The target is the C-terminal region of TonB from Epilithonimonas.

Target sequence: MKKILLLFVLLFSVTAFSQEKNENEVFEAVDKAATFEGGISSFRNEFAKNVDTKKVQGKGTFRTVMTFVVEKDGTISELKANGENQSFNEQAVKAMKKIKTKWSPAKKDGTTVRSRFKFPAAINI

Starting minibinder: SPPVLILRLFPDFYTPEQEELFDAVYEAMKTPDPAFLRRLKRIVEEYQDRGDPAAMLRAVRELAAQ

The two are predicted to dock like this:
Amino acid sequence: MKKILLLFVLLFSVTAFSQEKNENEVFEAVDKAATFEGGISSFRNEFAKNVDTKKVQGKGTFRTVMTFVVEKDGTISELKANGENQSFNEQAVKAMKKIKTKWSPAKKDGTTVRSRFKFPAAINI
Amino acid sequence: SPPVLILRLFPDFYTPEQEELFDAVYEAMKTPDPAFLRRLKRIVEEYQDRGDPAAMLRAVRELAAQ
């Protein structure tokens, strides 16, 4: 990321392709983070309401880590859930997809950028 | 037993302090006692919006020590 930005000044001859590459870049470090309408509490409540815990299979305690991209238009893409319980992963992804509220996208250097979010969740069943 | 769902989402998800907190909650959830799990869930719900992960971690550890 920073190396690409530093190269703009030094590699001015690499123009349109570098601009396309940077336009699609996903940032993990930003100046202003993406925000959910109503704040983090509203996001957690909407997600939790949408998780169908009865469809999570197995017994015990399981965790997942969801990752997704907040797009420049405030929509979500690249949604994944990584965890030991595949039914929990599936229900977490489905719960995220049911959220219709948009995000306000992140900003870096005064421009709207794509940014990555991660959040963990755990369930005992 | 009814499922217990615990969620943590922080704007700064990758801070070591927040990861330590989630790990402590996750380990505590392995306790099979339903009454303990209900109390753990209430602590998480009560503290999650305070912006003070150290206070929540202490509350979780105090519960686990009982």

All structures and binding effects here are computed rather than measured, and may be mistaken.

Problem: What does the replacement L7M, in the binder's strand, do?

Solution: Predicted affinity is higher. L7 lies against the target's F47, A48 and A121. Methionine gives up A48 but also reaches R44 and F119, so a longer, flexible side chain probably fits this largely hydrophobic surface better. Nearby, binder L9 trades target I40 for F68 and W103. L7M is carried forward as the best design so far.

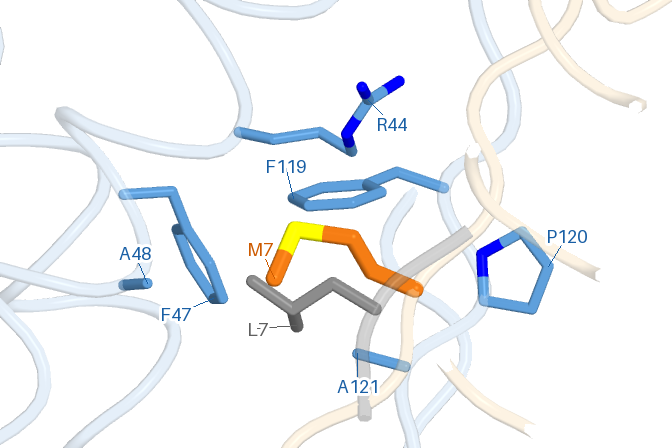
L7M beside target R44, F47, A48, F119 and A121, with the old side chain gray, the new one orange and target residues blue. In every panel, a dashed line is a polar contact in that particular model; the description keeps to bonds found in a majority of the models.

Problem: How does L37A, in the binder's second helix, compare with the best design so far?

Solution: It lowers predicted affinity. Leucine rests against target N124, whereas alanine makes no lasting contact, presumably because it is too short. L37 stays.

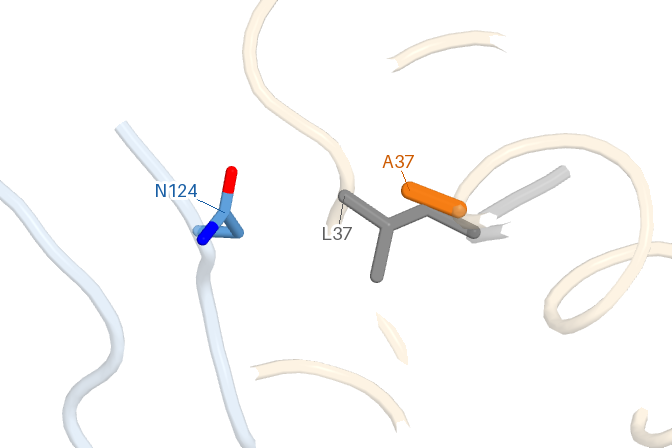
L37A with target N124.

Problem: What follows from T31S, in a binder loop?

Solution: Predicted affinity drops. Neither residue has a stable contact with the target. Binder L9 loses target F68 and W103, which suggests an indirect effect, but the contacts give no clear cause. T31 is kept.

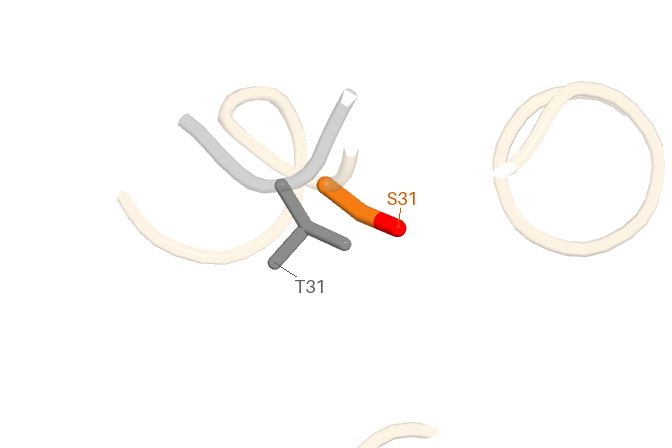
T31S, with no target residue near enough to be drawn.

Problem: What happens with F10V in the binder's strand?

Solution: Predicted affinity is about the same. Valine keeps the backbone hydrogen bond and the packing with target K118, but loses the ring's contact with P120. Valine's preference for strands may offset that loss. The best design so far retains F10.

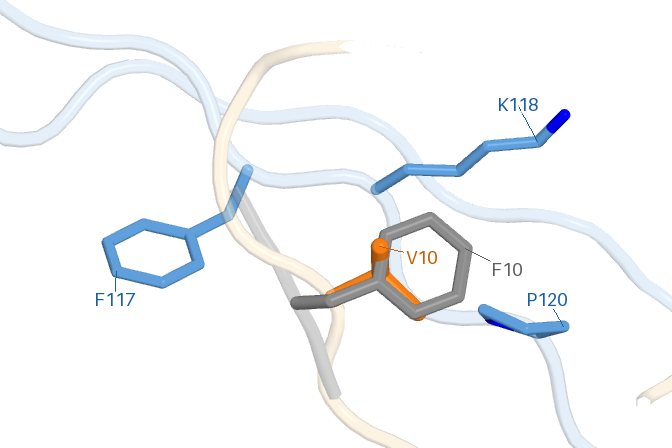
F10V with target F117, K118 and P120.

Problem: How does L5F, earlier in that strand, fare?

Solution: The result is lower predicted affinity. Leucine nestles among target F47, A48, V51 and F88. Phenylalanine leaves that cluster and only grazes A122, I123 and N124, while binder P3 loses target T53 and I123. The rigid ring seems a poor fit for the pocket, and L5 stays.

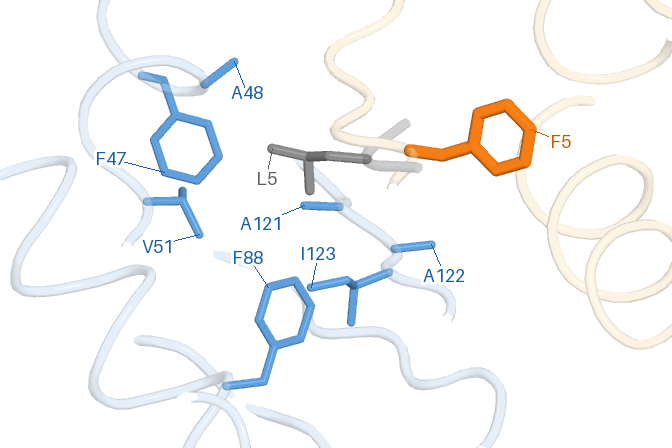
L5F with target F47, A48, V51, F88, A122 and I123.

Problem: What is the effect of V4N, at the start of the binder's strand?

Solution: Predicted affinity is much lower. V4 makes a backbone hydrogen bond with target N124. With asparagine, the complex cannot be modelled reliably, so there are no new contacts to read. Asparagine favors strands less than valine does, which may disturb the pairing. V4 remains.

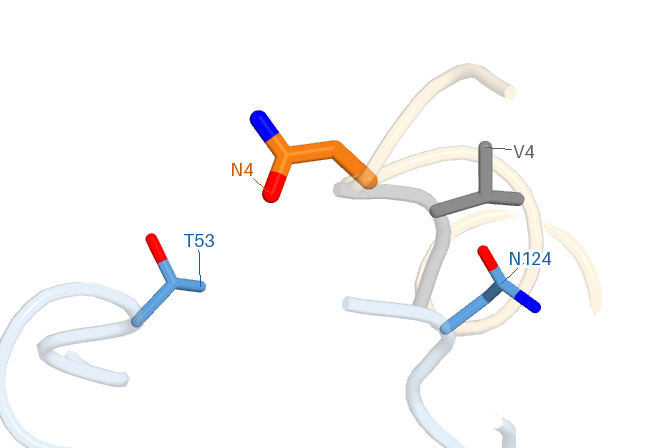
V4N with target T53 and N124.

Problem: What does M29Y do in the binder's first helix?

Solution: It sharply lowers predicted affinity. M29 hydrogen-bonds through the backbone to target T61 and lies against A122 and I123. The tyrosine variant has no dependable placement on the target, perhaps because a bulky ring cannot fit where flexible methionine does. M29 is kept.

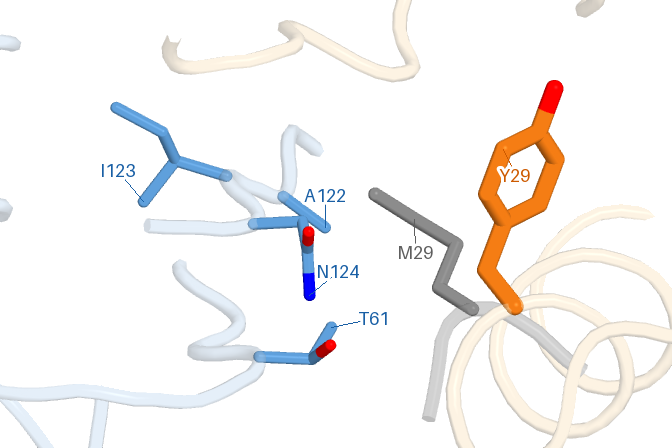
M29Y with target T61, A122, I123 and N124.

Problem: How does P11F, at the end of the binder's strand, change things?

Solution: Predicted affinity falls. Proline touches target F117, while phenylalanine meets I40 instead. Binder F10 loses its backbone hydrogen bond to target K118, and binder L9 swaps F68 and W103 for I40. Proline's constrained backbone may help hold this end of the strand in position, and it stays.

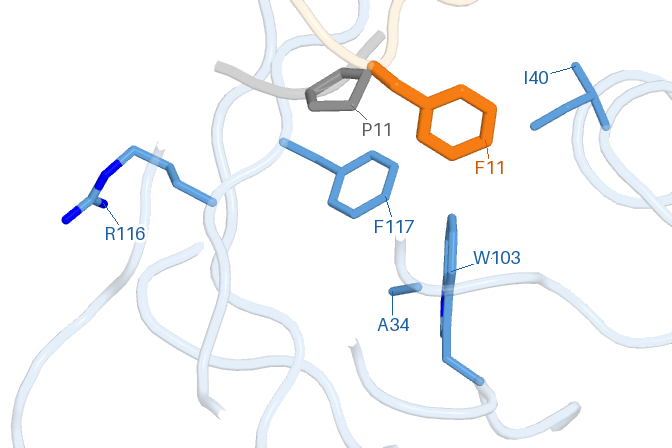
P11F with target I40, W103, R116 and F117.

Problem: What comes of I6V, which shortens a binder strand residue by one carbon?

Solution: This step lowers predicted affinity. The backbone hydrogen bond from I6 to target A122 disappears, and valine only brushes P120, A121 and A122. Binder M7 also loses A121, and L9 loses F43 and F68. The extra carbon may help seat the whole strand, so I6 is retained.

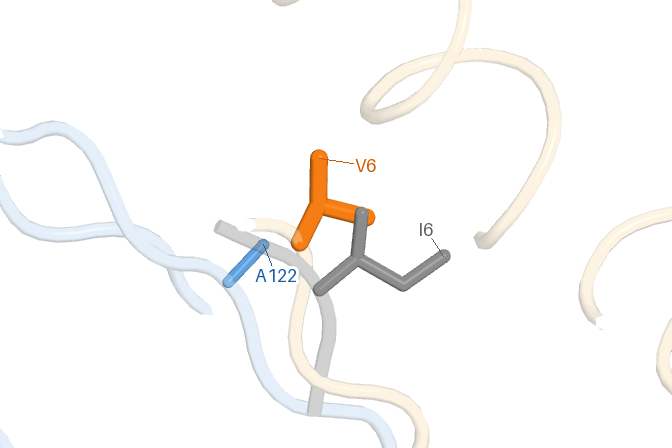
I6V with target A122.

Problem: How does the binder respond to L5W?

Solution: Predicted affinity is lower. Tryptophan loses leucine's contacts with target F47, A48, V51 and F88. Position 5 now makes the backbone hydrogen bond to N124 in place of binder V4, hinting that the strand has slipped. As with phenylalanine, the ring appears too bulky. L5 stays.

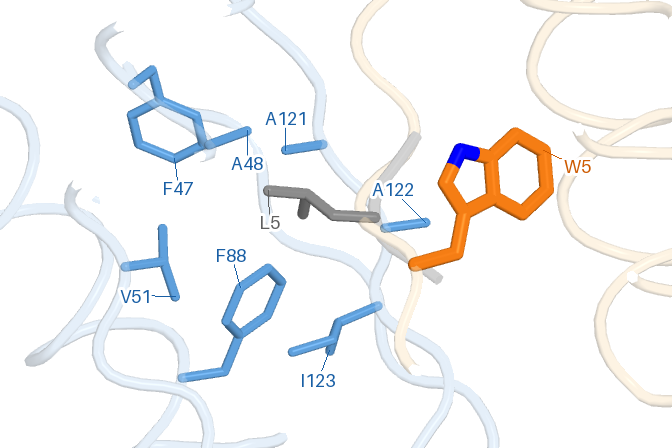
L5W with target F47, A48, V51, F88 and I123.

Problem: And what about L5N at the same binder position?

Solution: Here predicted affinity is far lower, and no trustworthy bound arrangement emerges. Asparagine is close to leucine in size, but its polar amide would be poorly satisfied among target F47, A48, V51 and F88. Together, these replacements suggest that the pocket needs both the right shape and a nonpolar surface. L5 remains.

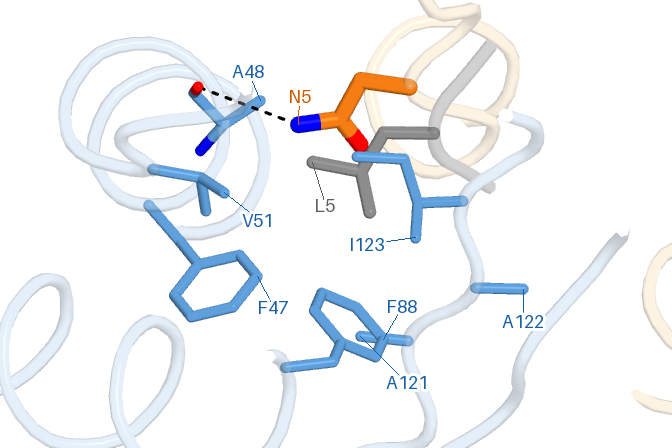
L5N with target F47, A48, V51 and F88.

Problem: What does reversing a charge with K30E, in the binder's first helix, do?

Solution: Predicted affinity goes down. Both side chains only skim target T61, so the local contacts explain little. Elsewhere, binder D49 loses its salt bridge to target R44, though the link is unclear. K30 is kept.

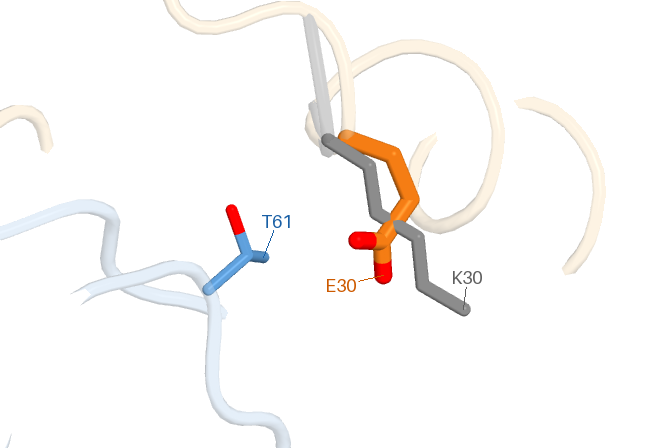
K30E with target T61.

Problem: How does V4D fare in the binder's strand?

Solution: It gives lower predicted affinity, though the drop is smaller than with V4N. Aspartate keeps the backbone hydrogen bond to target N124, but binder R8 loses its own to P120, and binder P3 loses I123. Like asparagine, aspartate is a poor strand former and may loosen the pairing. V4 stays.

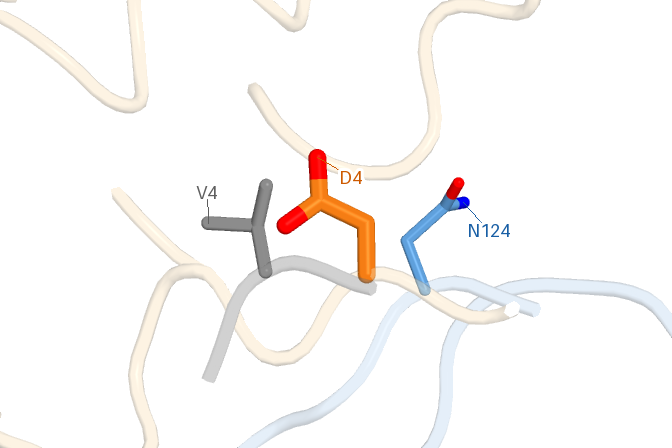
V4D with target N124.

Problem: What results from F10Y, which adds a hydroxyl to a ring in the binder's strand?

Solution: Predicted affinity is much higher. Tyrosine has the same contacts as phenylalanine, hydrogen-bonding through the backbone to target K118 and lying across K118 and P120. Binder D12 moves out of an unfavorable approach to target E28, but also loses a salt bridge to R116. The hydroxyl may suit the partly polar surroundings, yet the contacts do not explain so large a gain. F10Y joins L7M in the best design so far.

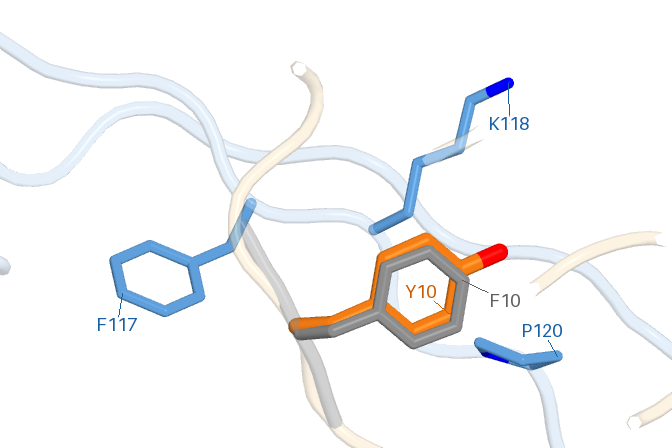
F10Y with target F117, K118 and P120.

Problem: What does F13E do in the loop after the binder's strand?

Solution: It lowers predicted affinity. F13 rests against target E28, whereas glutamate has only glancing contact with E28 and A29, possibly because like charges repel. Binder Y10 loses its packing with target K118, and binder D12 its salt bridge to that residue. F13 stays.

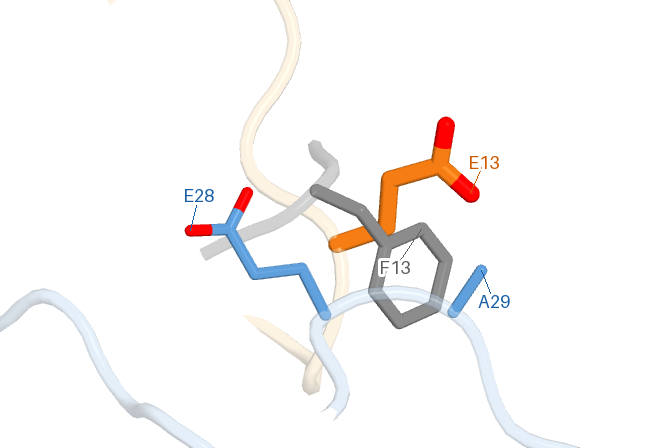
F13E with target E28 and A29.

Problem: How does the nonpolar F13I fare at that binder position?

Solution: Predicted affinity is again lower. Isoleucine touches target A29 instead of E28, and binder D12 loses its backbone hydrogen bond and packing with target R116. Both replacements remove the aromatic ring, which suggests that it helps position this loop. F13 is retained.

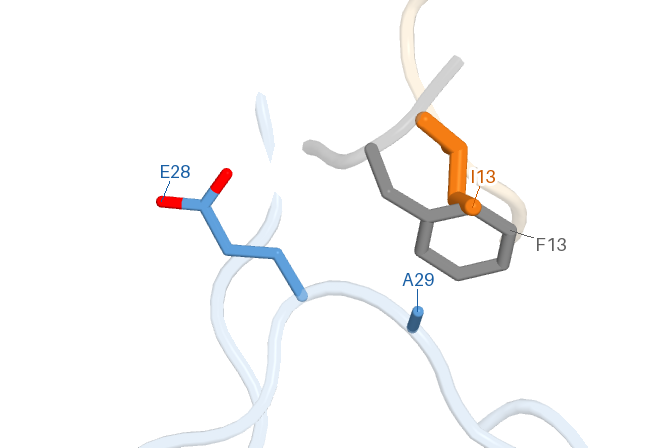
F13I with target E28 and A29.

The best design overall is L7M+F10Y, with much higher predicted affinity than the start and a confidently modelled interface.

Final sequence: SPPVLIMRLYPDFYTPEQEELFDAVYEAMKTPDPAFLRRLKRIVEEYQDRGDPAAMLRAVRELAAQ

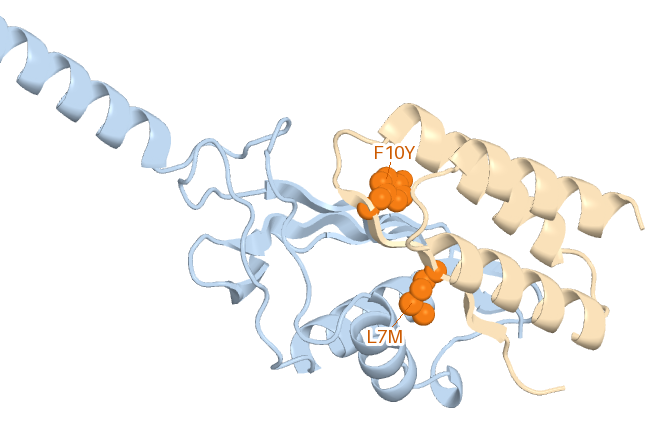
The final complex, with the target pale blue, the binder pale orange and the changed side chains, M7 and Y10, as orange spheres.

The predictions favor a binder that pairs its strand with the target's. Binder V4, I6, R8, Y10 and D12 make backbone hydrogen bonds to target N124, A122, P120, K118 and R116, respectively. Position 4 favors strand-forming valine over asparagine or aspartate, and position 6 favors isoleucine over valine. At position 10, tyrosine does best of those tried.

The side chains in between cover the target's hydrophobic surface. The models favor leucine at binder position 5 for the pocket around V51 and F88, flexible methionine at 7 against F47 and F119, and proline at 11 against F117. Beyond the strand, they favor an aromatic ring at 13, methionine at 29 and leucine at 37. Binder L9, F22, D23 and Y26 also carry the modelled interface, the last three around target R63, but no step tests them.

The predictions argue against bulky rings at binder positions 5, 11 and 29, a polar amide at 5, and an acid at 13 or 30. Even small trims, as at 6 and 31, can lower predicted affinity.